# Antibody design against a Filimonas DUF4907 domain-containing protein

Target sequence: MLLAVVSCKEQKKKESPDDLLPIELKLVQLGEGQWGYDIYVDHKMYIKQDRIPAVSGLHAFVSKEEAEKTGKLVVEKIKKGQVPALSKAEIQQLNITIK

Starting heavy (HC) and light (LC) chains, each numbered sequentially: VH: QVQLVESGGGVVQPGGSLRLSCAASGFDFDTFFMHWVRQVPGKGLEWVAIIWPTGRNKYYADSVQGRFTISRDNSKKTLFLRMNSLRAEDTAVYYCAKFDYGNSQRMYWGQGTLVTVSS VL: DIQMTQSPSTLSASVGDRVTITCRASQGVDVHLAWYQQKPGKAPKLLIYKADELESGVPSRFSGSGSGTEFTLTITSLQPEDFATYYCQQSLDLLTFGQGTKVEIK

Predicted structure:
Amino acid sequence: MLLAVVSCKEQKKKESPDDLLPIELKLVQLGEGQWGYDIYVDHKMYIKQDRIPAVSGLHAFVSKEEAEKTGKLVVEKIKKGQVPALSKAEIQQLNITIK
Amino acid sequence: QVQLVESGGGVVQPGGSLRLSCAASGFDFDTFFMHWVRQVPGKGLEWVAIIWPTGRNKYYADSVQGRFTISRDNSKKTLFLRMNSLRAEDTAVYYCAKFDYGNSQRMYWGQGTLVTVSS
Amino acid sequence: DIQMTQSPSTLSASVGDRVTITCRASQGVDVHLAWYQQKPGKAPKLLIYKADELESGVPSRFSGSGSGTEFTLTITSLQPEDFATYYCQQSLDLLTFGQGTKVEIK
């Protein structure tokens, strides 16, 4: 099947000026054992993520390291010109704790 | 408060061209993906195009690829859709839209502007 | 491309009825699903985001459920203002919409 062909073609066509923008990941402590992240594009807040994406419920990241792993994946998607949504499979591959 | 106001719709003959505009306010337009979505009267919604914050990356639905061009002017907080080689099936209300990818995962859109393609 | 299919396409109901609308995705979309209400001549209005989160200002008679490939919008005790067309929309990969479900007065 070629269902992913459109997405793949769109992602590989050309170097994007958006790939050259400064993208900044800041980790945010929301409380004891509760973490999230903010992503800035061109020094302006673009994504505020206080909870683990793609899973049901309001679960903050339990550690700075898990929030950072997740935020870095989103940053890489932005740099590649991909939609910055994360799937449940991607969260599982990062071994993110869900309490 | 997010506000999106579309304009530039009208009646045009097949093969013609039209440019739609969308004035944005109430959010930091420069840093957000923007979309066009359309709705044929009496039918469902169809996603049309997406543009990245700097305006360089763009993707289109197969139905409009090669005929429509999405663009933005960040200094004027304005999104555009240039429509060339218009066909009767392009007759629709066109909505400008913003989608939040973080905590909320919500779409915001305006009231739309009607494009009618008829001979 | 992720296709969204709604059922039924049209539903006749009376004020006070419980109404259920189903949306199926061609591929799993996890919880990346929203429900919209649209009345003639107006833009769609967000009701539910993230599959089951009620948008601010939306009456509690609206609820969403589901994940993965199958989702449900439920209206308990239908009101006169709820006669409208309803759309589901996924946001995992770009944005695609269901074809709509028109809820009509019986």
């Amino acid at each position: 099947m070629l269902l992913a062909v459109v997405s793949c073609k769109e992602q590989k066509k050309k170097e994007s000026p958006d790939d050259l923008l400064p993208i900044e990941l800041k980790l945010v402590q929301l409380g004891e054992g509760q973490w999230g992240y903010d992503i800035y594009v061109d020094h302006k807040m673009y994504i505020k993520q206080d909870r683990i994406p793609a899973v049901s419920g309001l679960h903050a990241f339990v550690s700075k390291e898990e929030a950072e792993k997740t935020g870095k994946l989103v940053v890489e998607k932005i740099k590649k010109g991909q939609v910055p949504a994360l799937s449940k499979a991607e969260i599982q591959q990062l071994n993110i704790t869900i309490k | 408060q997010v506000q999106l106001v579309e304009s530039g719709g009208g009646v045009v003959q097949p093969g013609g061209s039209l440019r739609l505009s969308c004035a944005a306010s109430g959010f930091d337009f420069d840093t957000f993906f923007m979309h066009w979505v359309r709705q044929v009267p009496g039918k469902g919604l169809e996603w049309v195009a997406i543009i990245w914050p700097t305006g360089r990356n763009k993707y289109y639905a197969d139905s409009v690829q090669g005929r429509f061009t999405i663009s933005r002017d960040n200094s004027k907080k304005t999104l555009f859709l240039r429509m060339n080689s218009l066909r009767a099936e392009d007759t629709a209300v066109y909505y400008c839209a913003k989608f939040d990818y973080g905590n909320s995962q919500r779409m915001y859109w305006g009231q739309g502007t009607l494009v009618t393609v008829s001979s | 491309d992720i296709q969204m299919t709604q059922s039924p396409s049209t539903l006749s109901a009376s004020v006070g009825d419980r109404v259920t609308i189903t949306c199926r995705a061609s591929q799993g979309v996890d919880v990346h699903l929203a429900w919209y209400q649209q009345k003639p001549g107006k833009a769609p209005k967000l009701l539910i985001y993230k599959a089951d989160e009620l948008e601010s200002g939306v009456p509690s008679r609206f609820s969403g459920s589901g994940s993965g490939t199958e989702f449900t919008l439920t209206i308990t005790s239908l009101q006169p203002e709820d006669f409208a067309t309803y759309y589901c929309q996924q946001s995992l990969d770009l944005l695609t919409f269901g074809q709509g479900t028109k809820v009509e007065i019986k």

All structures and outcomes here are computed predictions about the interface, not measurements.

## The heavy-chain loops

Problem: HC G102, in CDR-H3, only grazes target strand residues I47, K48 and Q49. How does G102S fare?

Solution: It scores far below the starting design. No reliable pose emerges, so contacts cannot explain the result.

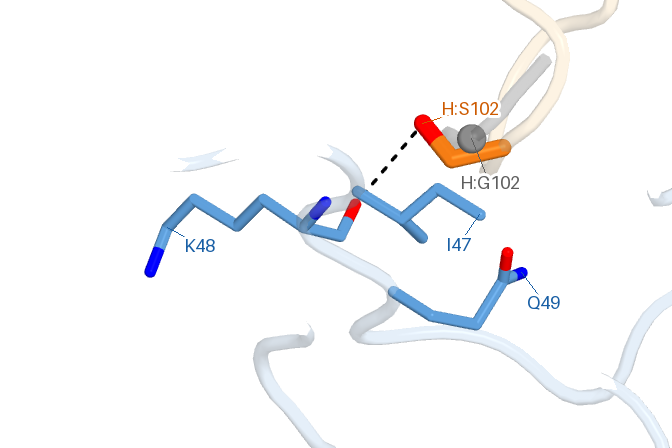
HC G102S beside target I47, K48 and Q49, with the old side chain gray, the new one orange and target residues blue. Dashes in these pictures mark polar contacts in a single prediction; the discussion ignores those that don't recur across predictions.

Problem: HC N57, in CDR-H2, hydrogen-bonds to target S16. What does N57T do?

Solution: The replacement is predicted to be advantageous and enters the working design. Threonine keeps the bond, while HC T54 gains packing and a hydrogen bond with target Y46. The branched side chain may settle the loop.

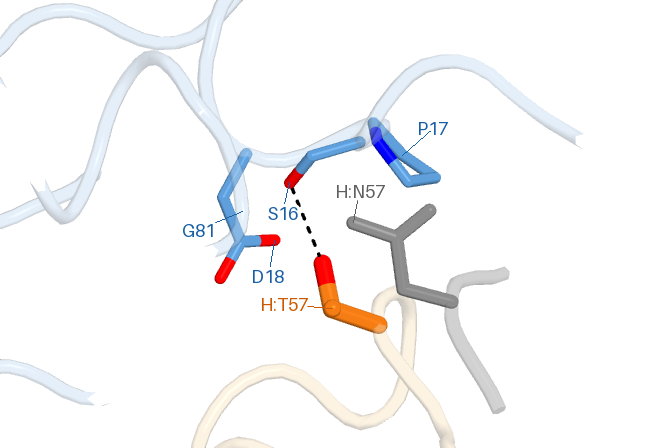
HC N57T with target S16, P17, D18 and G81.

Problem: HC T57 now supplies that bond to target S16. How does T57S, which removes a methyl group, compare?

Solution: It ranks far lower. Serine makes no lasting contact, and the bond from HC T54 to target Y46 disappears. A hydroxyl alone seems insufficient here.

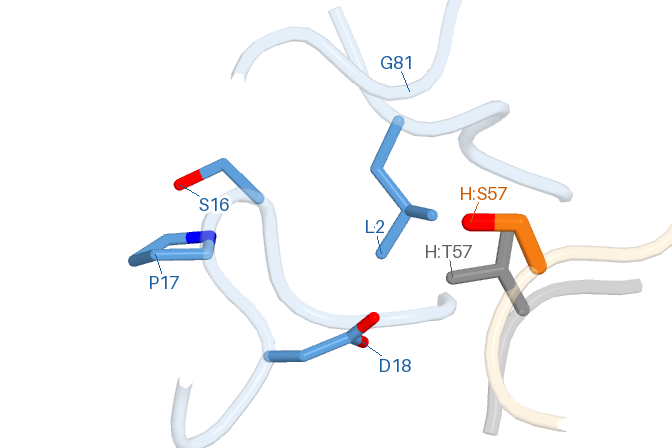
HC T57S with target S16, P17, D18 and G81.

Problem: Neighboring HC R56 rests against target P17 and L21. What follows from R56N?

Solution: The candidate is a poorer predicted binder. Asparagine retains only target P17, probably lacking the reach to cover the hydrophobic L21.

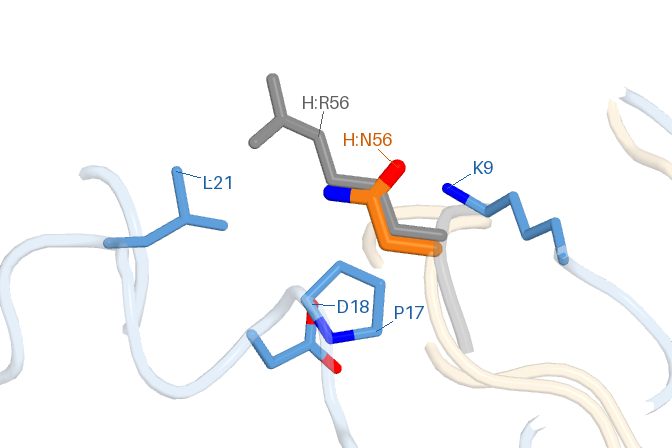
HC R56N with target P17, D18 and L21.

Problem: HC T31, in CDR-H1, lies against target M45. What is the effect of T31S?

Solution: This candidate is superior by the score and becomes the working design. Serine keeps the packing and adds a hydrogen bond to the backbone of target M45. Shedding the methyl may let its hydroxyl approach the strand.

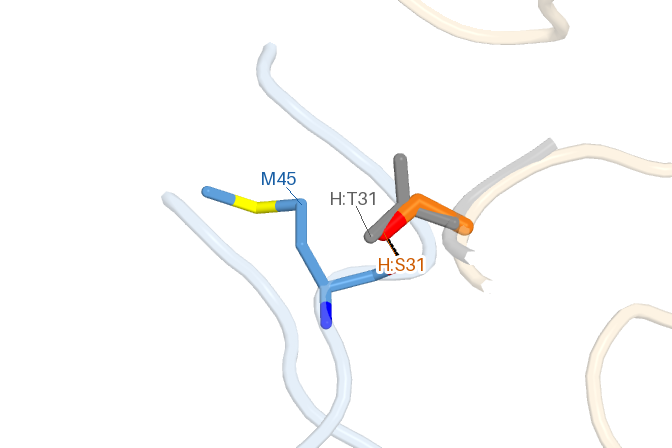
HC T31S with target M45.

Problem: HC G102 still just brushes target I47, K48 and Q49. How does the hydrophobic replacement G102M perform?

Solution: It is predicted to be severely damaging. Methionine packs against target I47, Q49, V74 and P84, but HC N103 loses its backbone pairing with target K48 and a hydrogen bond to target D50. The added packing apparently costs the loop its fit along the strand.

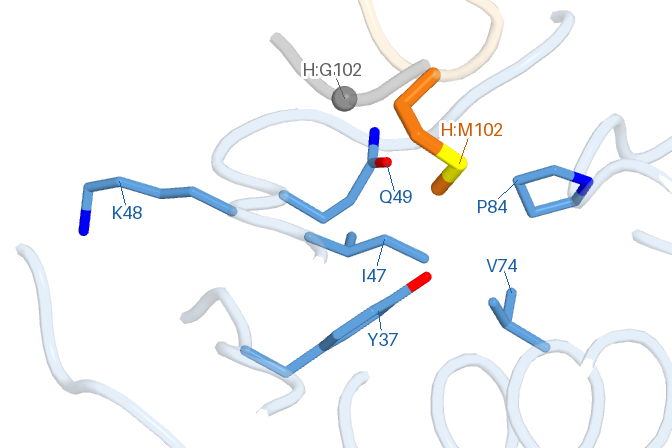
HC G102M with target I47, Q49, V74 and P84.

Problem: HC W52, in CDR-H2, contacts target Y46, G81, Q82 and V83. What happens with W52F?

Solution: The replacement is predicted to be tolerated, with no clear gain, so the working design stays. Phenylalanine loses target Y46 but keeps the other three, suggesting that one aromatic ring suffices for this loop.

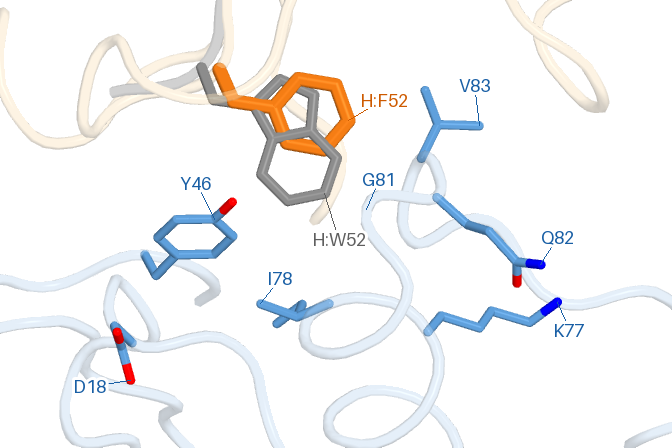
HC W52F with target Y46, G81, Q82 and V83.

Problem: HC N103 pairs backbone to backbone with target K48, hydrogen-bonds to D50 and packs against Q49 and D50. Where does N103Y rank?

Solution: Far lower. Tyrosine instead lies against target R51 and L58, with none of those hydrogen bonds. The ring is probably too bulky to sit beside the strand.

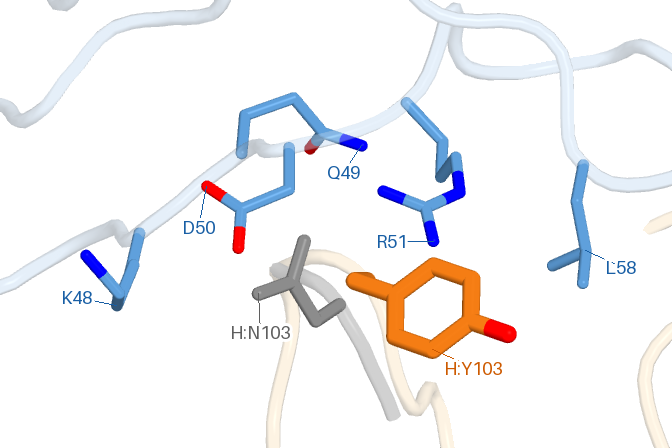
HC N103Y with target K48, Q49, D50, R51 and L58.

## Across the heavy- and light-chain contacts

Problem: One candidate combines HC W52F, G102S and N103S with LC L94P. HC W52 contacts target Y46 and G81 to V83, HC G102 and N103 run along target I47 to D50, and LC L94, in CDR-L3, grazes target V83. What results?

Solution: The combination scores far below the working design. HC F52 and LC P94 keep their predecessors' contacts, and both serines bond to the backbone of target K48, while HC T54 loses its bond to target Y46. G102S is a plausible culprit given its result alone, but this candidate cannot assign blame.

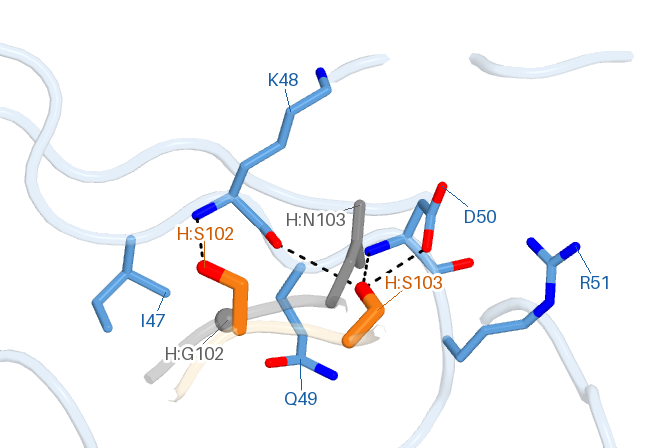
HC N103S and G102S with target I47, K48, Q49, D50 and R51.

Problem: HC T57 touches and hydrogen-bonds to target S16. How does the long, charged side chain of T57K do?

Solution: It is inferior by the score. Lysine contacts target G81 instead, and HC S31 loses its bond to target M45. A compact, branched residue may position the loops better.

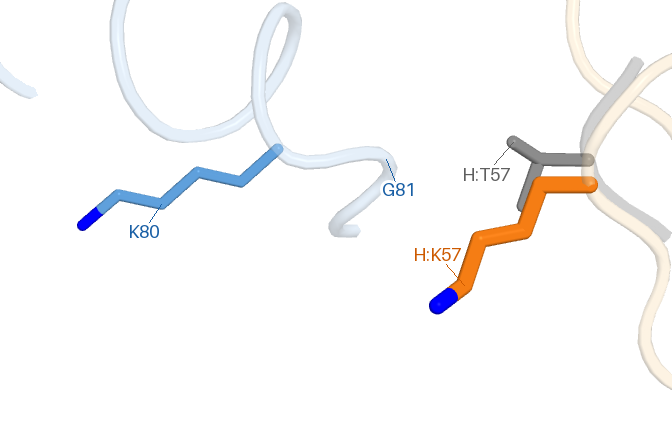
HC T57K with target K80 and G81, the old binder overlaid on the new pose.

Problem: HC D30, in CDR-H1, forms a salt bridge with target K44. What does reversing the charge with D30K bring?

Solution: A poorer predicted binder. Lysine finds a new salt bridge with target D42, but HC S31 loses its bond to target M45, and HC W52 and P53 leave target Y46. Switching partners seems to pull the binder out of its favored position.

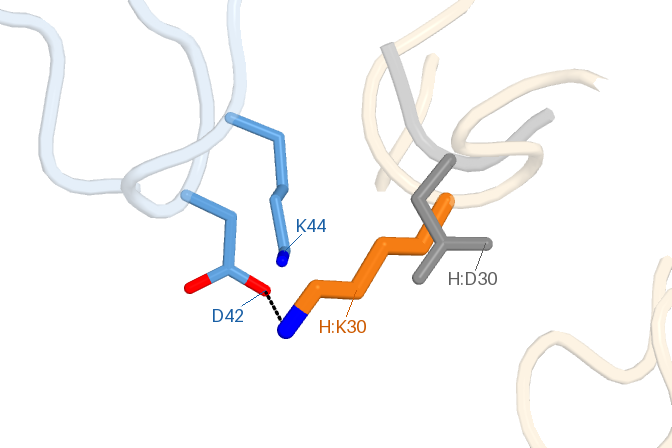
HC D30K with target D42 and K44, the old binder overlaid on the new pose.

Problem: HC W52 contacts target Y46 and G81 to V83, HC N103 bonds to target K48 and D50, HC S104 has no stable partner, and LC H32, in CDR-L1, bonds to the backbone of target L86. How do HC W52F, N103S and S104D fare together with LC H32Y?

Solution: The candidate ranks higher, and all four replacements join the working design. HC S103 keeps the pairing with target K48 and bonds to Q49, D50 and R51, while HC D104 forms a salt bridge with target R51. LC Y32 keeps the bond to target L86 and packs against A54, A85 and L86; HC F52 loses target Y46. Charge pairing and broader aromatic packing may both help, though no single replacement can take the credit.

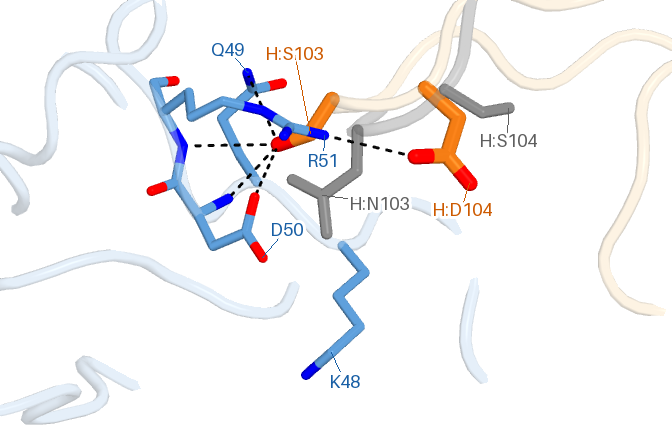
HC N103S and S104D with target K48, Q49, D50 and R51.

## CDR-H3 and CDR-H1 around the target strand

Problem: In this setting, HC G102 again lightly touches target I47, K48 and Q49. What does G102A, adding one methyl, do?

Solution: It scores below the working design. Alanine packs against target Q49 and bonds to it through its backbone, but the pose shifts and HC S103 loses its pairing with target K48. With serine and methionine also ranking lower, the loop probably needs glycine's small size or flexibility.

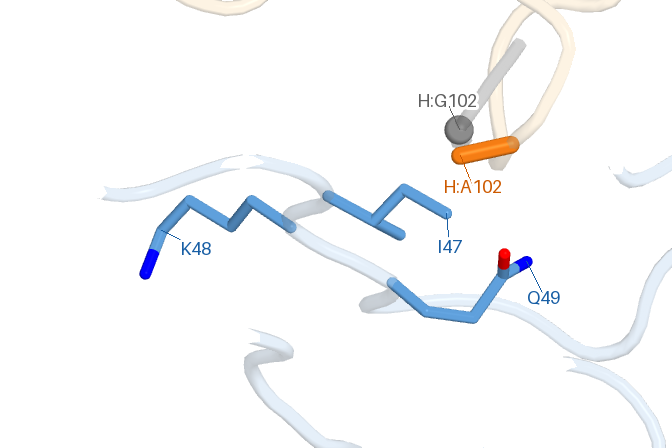
HC G102A with target I47, K48 and Q49.

Problem: HC S103 makes hydrogen bonds along target K48 to R51. What is the outcome of S103A?

Solution: The two rank about level, and serine stays. Alanine only skims these residues, so the contacts do not explain the tie. Set beside the tyrosine result, it suggests that size matters more here than a hydroxyl.

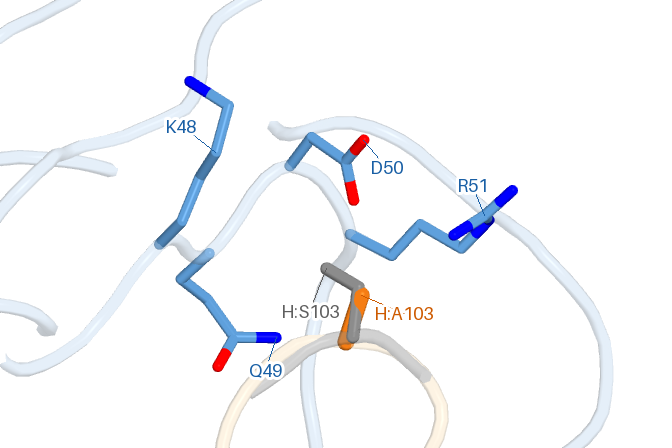
HC S103A with target K48, Q49, D50 and R51.

Problem: HC Q105, in CDR-H3, has no consistent target contact. How does Q105Y compare?

Solution: It is predicted to be tolerated but is not carried forward. Tyrosine reaches target A85, while HC S103 loses its pairing with target K48, so gains and losses may cancel.

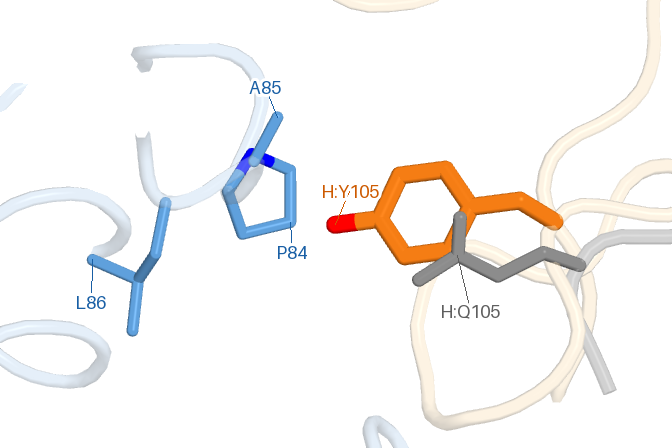
HC Q105Y with target P84, A85 and L86.

Problem: HC S31 touches target M45 and bonds to its backbone. What comes of S31N?

Solution: It is a much poorer predicted binder. Asparagine keeps the packing without the hydrogen bond, and HC Y101 loses target A85. Like threonine, it may be too large to bond with the strand as serine does.

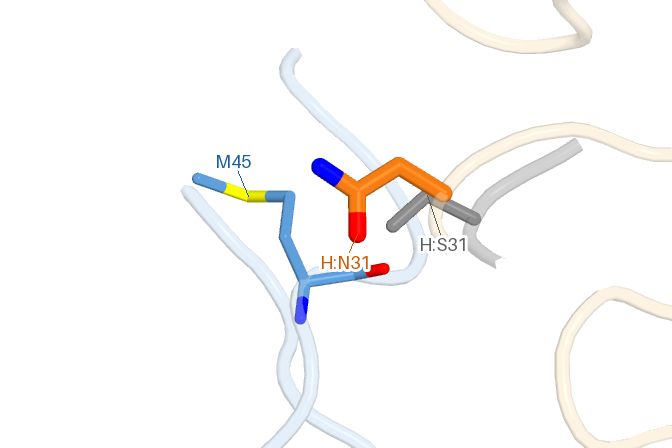
HC S31N with target M45.

## What this target wants

The best design carries HC T31S, W52F, N57T, N103S and S104D with LC H32Y. It ranks far above the start and has a confidently predicted interface.

Its sequence: VH: QVQLVESGGGVVQPGGSLRLSCAASGFDFDSFFMHWVRQVPGKGLEWVAIIFPTGRTKYYADSVQGRFTISRDNSKKTLFLRMNSLRAEDTAVYYCAKFDYGSDQRMYWGQGTLVTVSS VL: DIQMTQSPSTLSASVGDRVTITCRASQGVDVYLAWYQQKPGKAPKLLIYKADELESGVPSRFSGSGSGTEFTLTITSLQPEDFATYYCQQSLDLLTFGQGTKVEIK

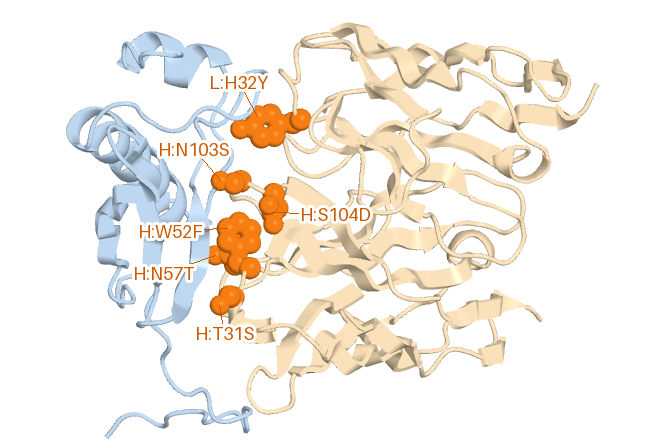
The final complex, with the target pale blue, the binder pale orange and side chains that differ from the start as orange spheres.

Along the target's K44 to R51 stretch, the predictions favor small residues flanked by acidic ones: serine at HC 31, glycine at HC 102, and serine or alanine at HC 103, with HC D30 facing target K44 and HC D104 facing target R51. The latter pair was only introduced in combination.

Over the target's G81 to L86 loop, the modelled interface relies on aromatic rings at HC 52, HC 101 and LC 32, with HC F33 bridging target Y46 and P84. The last three were never varied alone. In CDR-H2, the predictions prefer the long HC R56 against target L21, and threonine at HC 57, which ends up against target G81.

They disfavor any tested side chain at HC 102, bulk at HC 31 or 103, a positive charge at HC 30, asparagine at HC 56, and serine or lysine at HC 57. Extra contacts tend to bring no predicted benefit when they cost the binder its fit along the strand.